# Side-chain requirements of a minibinder against Adineta phosphoglycerate mutase

A surface that mixes aromatic rings with acidic and basic groups poses a difficult chemical problem, because covering the rings also takes water away from the neighboring charges. The site examined here, on phosphoglycerate mutase from Adineta, was such a surface, and its partner was a helical minibinder of 85 residues. All structures, and all judgments of whether a mutation strengthened, weakened or preserved binding, were computed rather than measured.

Target sequence: MEVYLLRHAESEYNVDPVNNDFIDCSITSNGQQQAATLNVSQHSFDLILCSPLRRCRQTVDYSSLLQLSSNTKFEICYLLREQIKVKCDLLEGEQTDILIEESDESIEKRINELNEYLKTLKSTNFPNYKKILLVSHADFLWNLTSHKIENEKFGTWLNNCELIYWKTF

Starting binder sequence: MYDLLPNLSQRDFDAVERELRHIGRSDNPQVRQLVREAMPRVRRVRRRFQEVERSGQLNPAERRRIHRMLVRVLQDFFRERRKLR

Predicted starting complex, target first:
Amino acid sequence: MEVYLLRHAESEYNVDPVNNDFIDCSITSNGQQQAATLNVSQHSFDLILCSPLRRCRQTVDYSSLLQLSSNTKFEICYLLREQIKVKCDLLEGEQTDILIEESDESIEKRINELNEYLKTLKSTNFPNYKKILLVSHADFLWNLTSHKIENEKFGTWLNNCELIYWKTF
Amino acid sequence: MYDLLPNLSQRDFDAVERELRHIGRSDNPQVRQLVREAMPRVRRVRRRFQEVERSGQLNPAERRRIHRMLVRVLQDFFRERRKLR
């Protein structure tokens, strides 16, 4: 079971973080174009797991990811949400007077839960799920792909609308 | 992505430079500037590695020292890169 990663297209926060730090921000017009021109003709995904945040959902909606095969399943996965650092990382209904950043412990717990979920998908749905796409965010994907070098954490930082192979389960 | 093992080689420098060039394809001019600032630092560490290797003084301790220099450059780069999202 091959797993691929996609970072959402350019968001309002990416372009102007000072003025566009509001709950669950959208992708830009340039972000819509990035998603529309995303070359996925080489990939027929069996399942797309998408962050609940609007910018990830919009990236899928403006792309051809669900149009290449009628057999592609789409599911919202809350484990794929961004590491909470700023207001745009919050979902509607998560309003707080004080923003509490997500700890490294919390992010590592979400990663462990995601890995266990993917193992469960493999054991219950393989060979039906040969290719899976995870649609997520820069910080989460950097942590997901990270390893330690001299006690320092190093991951892969994806560009907006970048699609890469991660690993085979 | 790159696995910077303590047994540093020219392949590790190739992988790091390739990754930085890829990141430097960003539409964000601030990200491109970070890569322009980081690349000379990586190449300076690489030149040090080549000099020590050529002189026959690339023992395990010197290899580990140069490896830490490269890790520090990358740590500084990703600290700044992550601020920009």

Each mutant was made from, and compared with, the best design up to that point, termed the reference. All mutations were in the binder.

## The surface around target Trp157

Per the model, binding after R81V moved sharply upward relative to the starting design. Binder Arg81, in helix 3, had rested against target Trp157 while holding its positive charge near target Arg7. Valine kept the tryptophan contact without that charge, which probably relieved a repulsion. Elsewhere, binder Ile23 gained contacts with target Trp157 and Asn159, and binder Arg85 no longer lay near the like charge of target Arg55. This mutant became the reference.

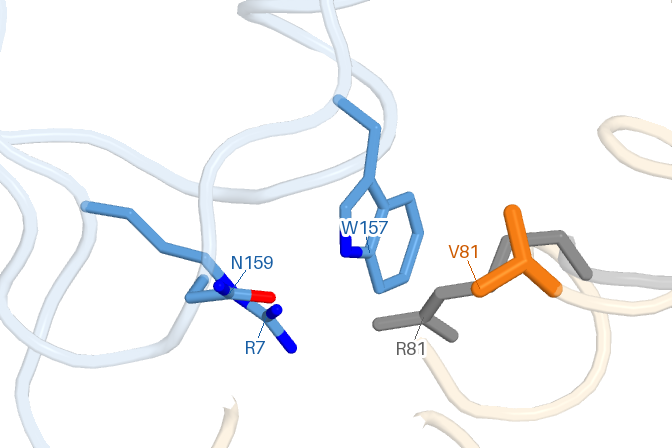
R81V is shown with target Arg7, Trp157 and Asn159, with the old side chain in gray, the new one in orange and target residues in blue. Here and below, any dashes link polar atoms that lie close in one sampled model; only those that persist from model to model count as bonds in the text.

The binder with H22R was predicted to be a stronger hit than the reference. In helix 1, binder His22 had hydrogen-bonded to target Glu162. Arginine formed a salt bridge there and added hydrogen bonds to the backbone of target Trp157 and, through its own backbone, to target Asn159. Its length and positive charge plausibly suited a position between a carboxylate and exposed backbone. H22R was carried forward.

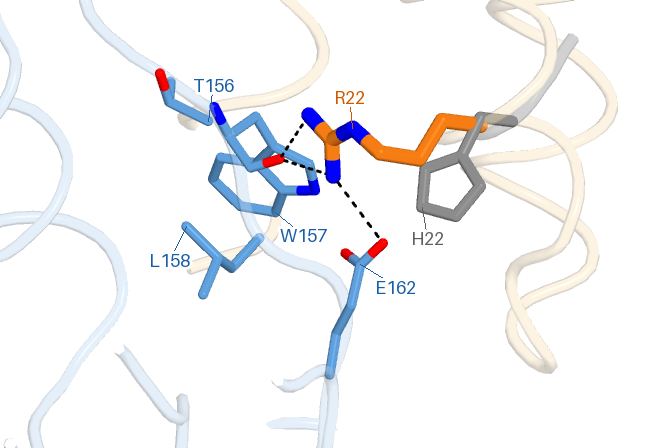
H22R is shown with target Thr156, Trp157, Leu158 and Glu162.

## The N-terminal loop and the face around target Phe154

Our calculations indicated that Y2W/D3G/R44A was roughly neutral toward complex formation. In the N-terminal loop, binder Tyr2 had made a backbone hydrogen bond to target His147, whereas tryptophan only grazed that region. Binder positions 3 and 44 had no stable target contact before or after mutation. The hydrogen bond therefore appeared dispensable, and the reference was retained.

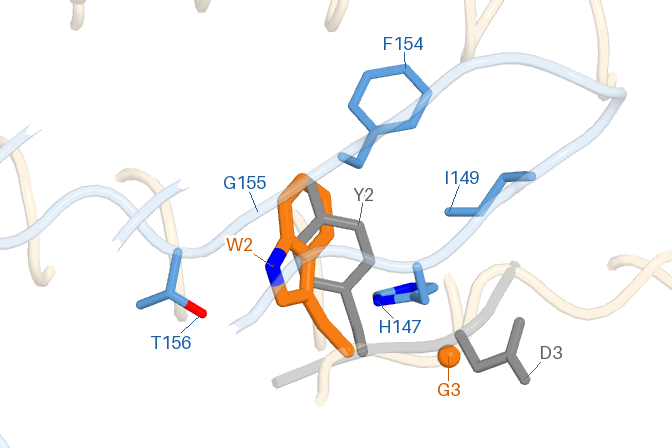
Y2W/D3G is shown with target His147, Ile149, Phe154, Gly155 and Thr156.

Binding was evaluated for R44A/Q75R/L84F, which in the prediction neither helped nor hurt appreciably. Binder Arg75 replaced the glutamine's hydrogen bond to target Glu152 with a salt bridge and still lay against target Phe154. Binder Phe84 gained a backbone hydrogen bond to target Arg7, which leucine had only skimmed, while position 44 remained unengaged. Contacts lost at binder Tyr2 and Ser26 may have offset these gains, and the mutations were not kept.

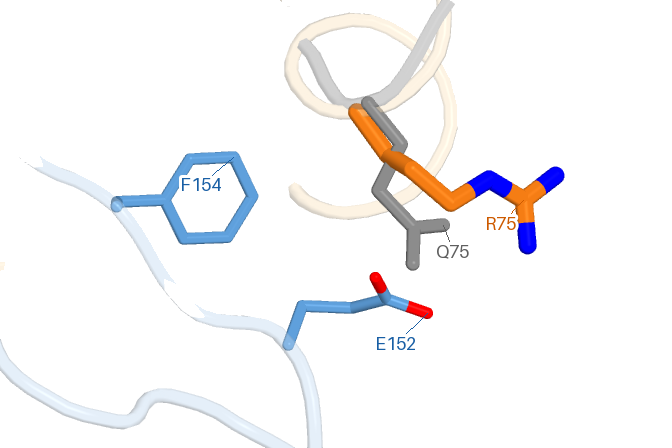
Q75R is shown with target Glu152 and Phe154.

Our model estimated that S26K/R68L/F78L greatly diminished binding. In the reference, binder Phe78 had nestled among target Trp142, Phe154 and Trp157, binder Ser26 had touched target Asn159, and binder Arg68 had lacked a stable partner. The mutant could not be placed reliably on the target and was discarded. Removing a ring from the aromatic cluster was a plausible cause, although the three mutations could not be separated.

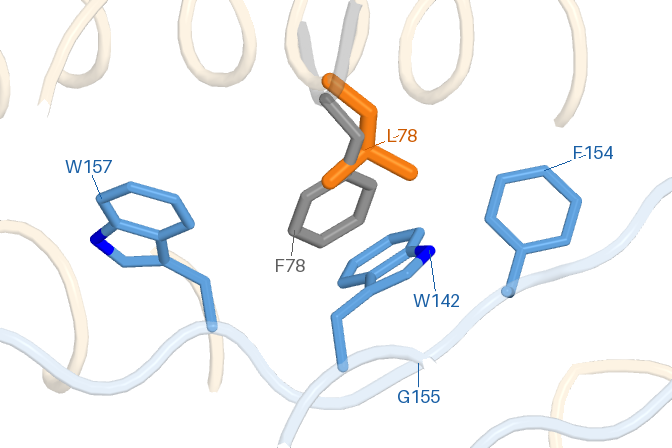
F78L is superimposed on the reference pose, with target Trp142, Phe154, Gly155 and Trp157.

Per the model, binding after E19Y/I23V/F78V fell far below that of the reference. Binder Val78 reached target Trp142 but no longer Phe154 or Trp157. In helix 1, binder Val23 preserved the isoleucine's contacts, and binder Tyr19 engaged target Thr156 and the Trp157 backbone, where glutamate had made little contact. The loss of aromatic packing was again a likely, though unisolated, explanation. The reference stood.

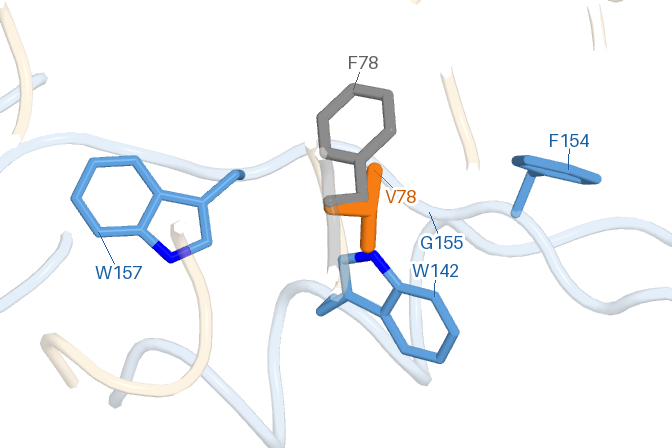
F78V is shown with target Trp142, Phe154, Gly155 and Trp157.

## The chain termini and the loop after helix 1

The binder with M1T/L84M/R85Q was a weaker predicted hit than the reference. The binder's C-terminal Arg85 had formed salt bridges with target Glu82, Asp89 and Asp139. Neutral glutamine lost these, keeping only packing against target Asp139 and a backbone hydrogen bond to target Asn14. Since binder positions 1 and 84 made at most glancing contact in either design, the missing charge seemed the likeliest cause. The mutant was set aside.

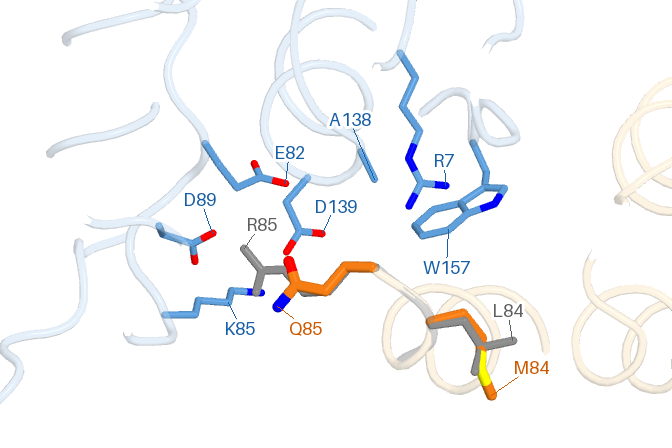
L84M/R85Q is shown with target Arg7, Glu82, Lys85, Asp89, Asp139 and Trp157.

Our calculations indicated that S26Q disfavored complex formation. In the loop after helix 1, binder Gln26 kept the serine's contact with target Asn159 and added a hydrogen bond to target Asn160, but binder Asp27 lost its hydrogen bond to target Gln34. The larger side chain may have shifted the loop at a cost that the new bond did not repay. Serine was retained.

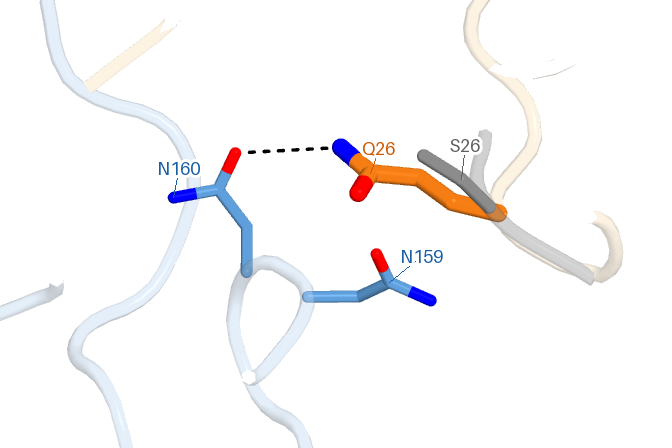
S26Q is shown with target Asn159 and Asn160.

Binding was evaluated for Y2E/D3G/V81E, which was predicted to hurt it severely. No reliable complex emerged, so the fate of the contacts from binder Tyr2 to target His147 and from binder Val81 to target Trp157 was unknown. D3G had been tolerated in an earlier combination, which cast suspicion on the glutamates. A penalty for either charge beside target Trp157 would fit both arginine and glutamate at binder position 81, but Y2E may also have contributed. None of these mutations was kept.

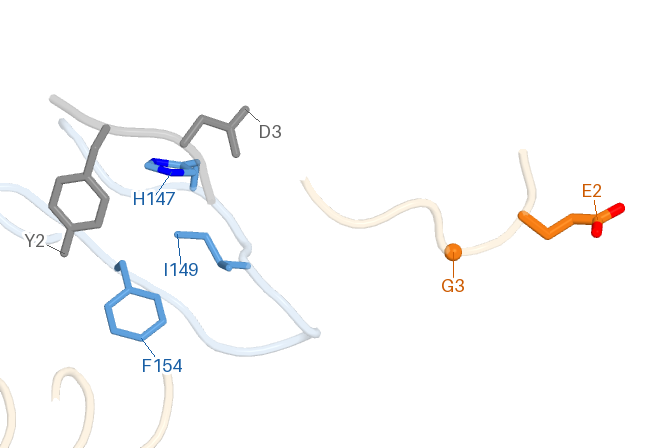
Y2E/D3G is superimposed on the reference pose, with target His147, Ile149 and Phe154.

Our model estimated that M1P left binding essentially unchanged. Binder Met1 had only brushed target Gly155 and Thr156, and proline brushed Thr156 alone, so there was apparently little to lose. The reference was retained.

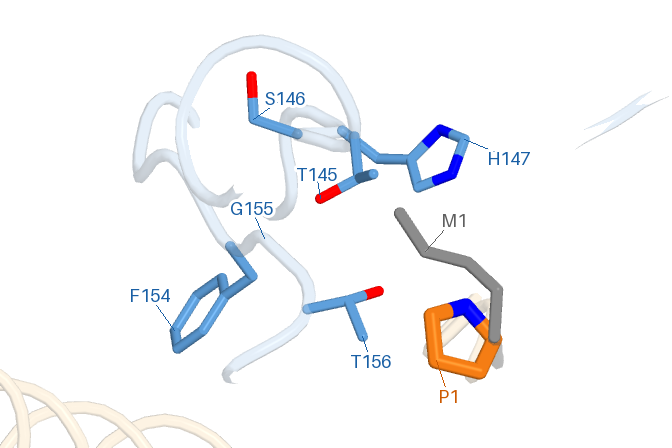
M1P is shown with target His147, Phe154, Gly155 and Thr156.

Per the model, binding after L4A moved neither up nor down appreciably. Binder Leu4 had lain against target Ile149, a contact that the shorter alanine did not maintain. This hydrophobic contact from the terminal loop seemed to contribute little, and the mutation was not adopted.

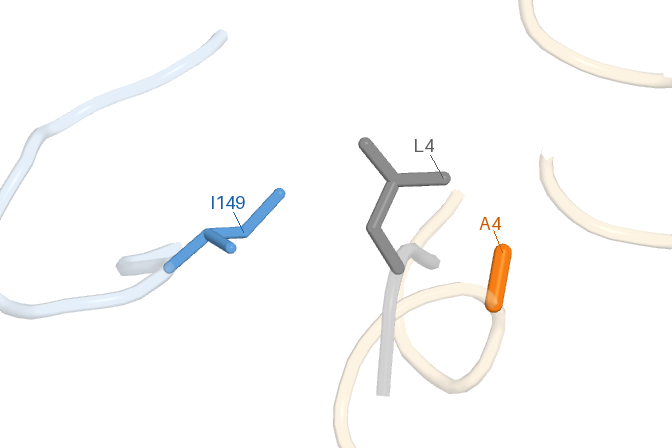
L4A is shown with target Ile149.

The binder with M1R was computed to be a hit comparable to the reference. Arginine exchanged the methionine's faint contacts with target Gly155 and Thr156 for a faint one with target Tyr165. As with proline, binder position 1 appeared indifferent to side-chain chemistry, and methionine remained.

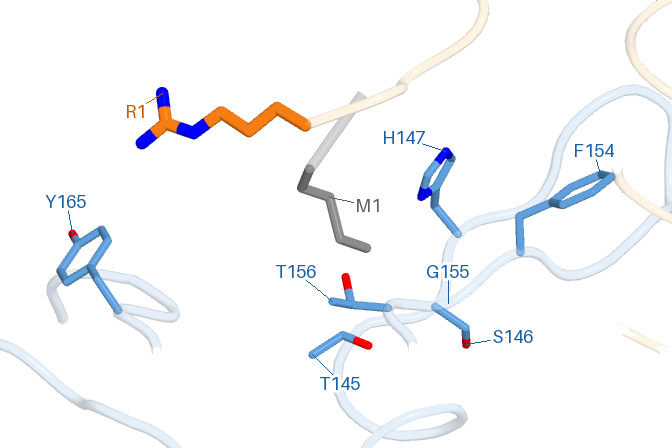
M1R is shown with target His147, Gly155, Thr156 and Tyr165.

## Helix 1 and the C-terminus

Our calculations indicated that R22N/I23L/L84T strongly disfavored complex formation. Binder Asn22 hydrogen-bonded to target Glu162 but lacked the arginine's salt bridge and its bond to the target Trp157 backbone. Binder Leu23 still touched that tryptophan but lost the backbone hydrogen bond to target Asn159. Binder Thr84 remained peripheral, although the adjacent Arg85 lost its backbone bond to target Arg7. A weakened helix 1 network was consistent with the H22R result, but no single mutation could be blamed. The reference stood.

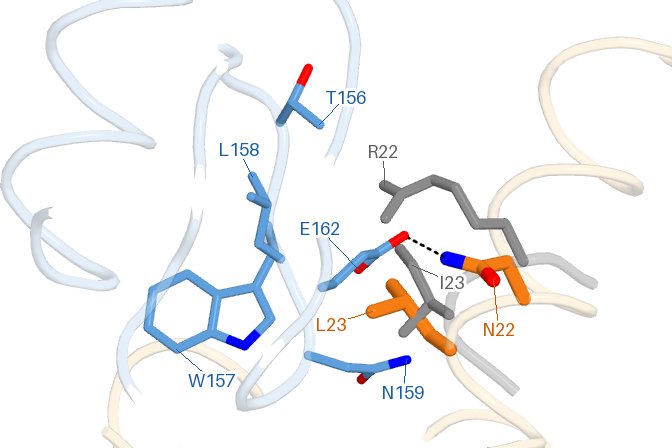
R22N/I23L is shown with target Trp157, Asn159 and Glu162.

Binding was evaluated for R85N, which hurt it in the calculations. Binder Asn85 hydrogen-bonded to target Asp139 and touched target Trp157, but gave up the arginine's salt bridges to target Glu82, Asp89 and Asp139. This single mutation supported the inference from R85Q that the acidic cluster preferred a long, cationic side chain, despite the nearby target Lys85. Arginine was retained.

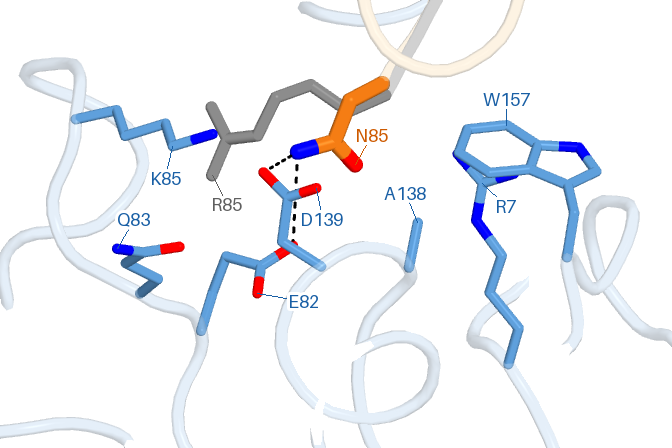
R85N is shown with target Arg7, Glu82, Lys85, Asp139 and Trp157.

Our model estimated that R21E did not materially change binding. Neither side chain at binder position 21 held a stable contact with the target, which presumably explained why a charge reversal was tolerated directly beside binder Arg22. The mutation was not carried forward.

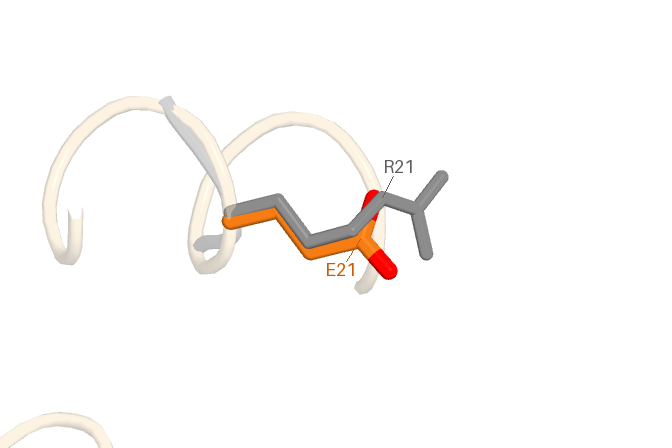
R21E is shown with no target residue near enough to be drawn.

## Helix 3 and target Glu150 and Glu152

Per the model, binding after D12S/H67L/L84H moved upward relative to the reference. Binder Leu67 stayed against target Glu150 without the histidine's hydrogen bond, binder His84 gained a backbone hydrogen bond to target Arg7, and binder position 12 remained unengaged. Binder Tyr2 also traded its backbone bond to target His147 for packing against target His147, Ile149 and Phe154. The contacts did not single out a cause, particularly as binder Phe84 had made the same Arg7 bond in a neutral mutant. All three mutations entered the new reference.

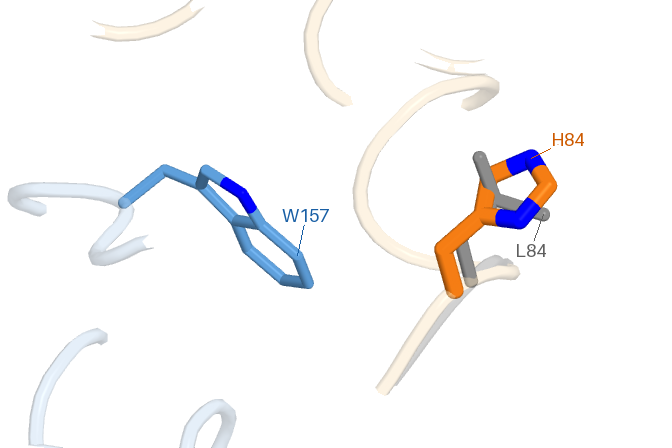
L84H is shown with target Trp157.

The binder with Q75H was predicted to be a hit comparable to this reference. Like glutamine, binder His75 hydrogen-bonded to target Glu152 and lay against both it and target Phe154. The two polar side chains appeared interchangeable here, and glutamine was kept.

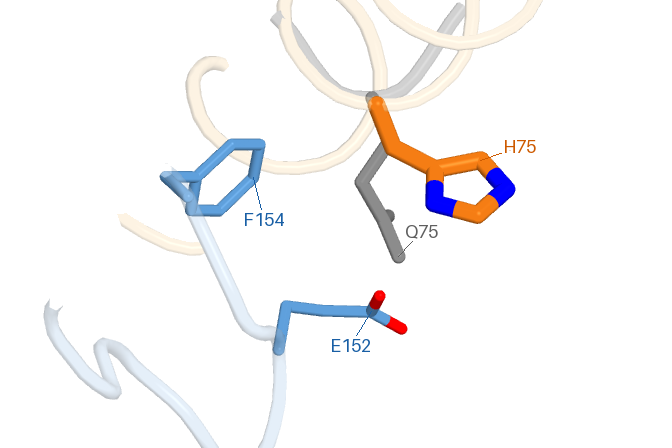
Q75H is shown with target Glu152 and Phe154.

Our calculations indicated that R64Y was approximately neutral toward complex formation. Binder Tyr64 replaced the arginine's salt bridge to target Glu150 with a hydrogen bond, and binder Arg68 also lost its bridge to that glutamate. These ion pairs may have been worth little in competition with water, or the tyrosine may have compensated for them. The reference was unchanged.

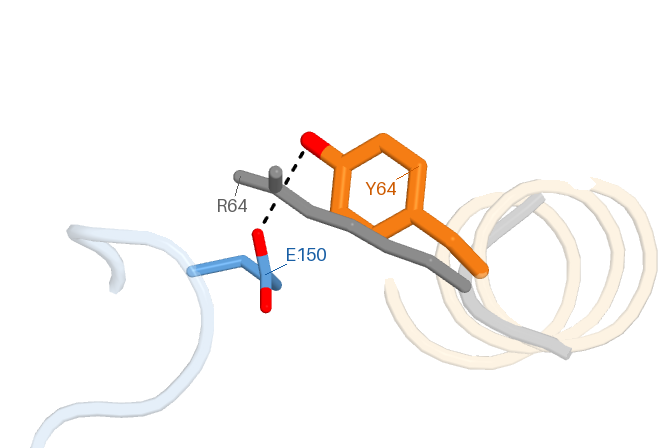
R64Y is shown with target Glu150.

## The interface as a whole

The best design overall carried D12S/H22R/H67L/R81V/L84H. It ranked far above the starting design in predicted binding, and its interface was modelled with confidence.

Its sequence was: MYDLLPNLSQRSFDAVERELRRIGRSDNPQVRQLVREAMPRVRRVRRRFQEVERSGQLNPAERRRILRMLVRVLQDFFREVRKHR

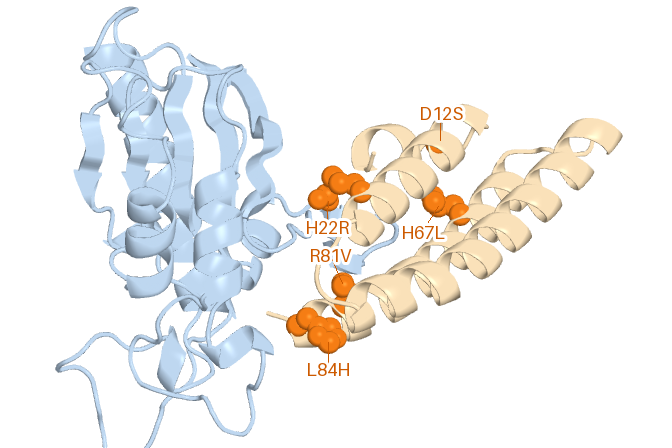
The whole complex is shown with the target in pale blue, the binder in pale orange and the side chains that differ from the start as orange spheres.

The predictions favored a binder that covered the target's aromatic residues with nonpolar side chains and placed arginines at specific acidic sites. Single mutations gave the firmest support for a small hydrophobic valine at binder position 81 against target Trp157, an arginine at position 22 reaching target Glu162, an arginine at position 85 among target Glu82, Asp89 and Asp139, and a compact serine at position 26. Combined mutations suggested that binder position 78 needed its aromatic ring against target Phe154 and Trp157, while binder Ser12, Leu67 and His84 were favored only as a set.

Binder positions 1, 3, 4, 21, 44, 64 and 75 each accepted substitution in at least one mutant with little predicted effect. The calculations argued against a charge at binder position 81, shorter neutral residues at 22 or 85, a smaller aliphatic residue at 78 and a longer side chain at 26.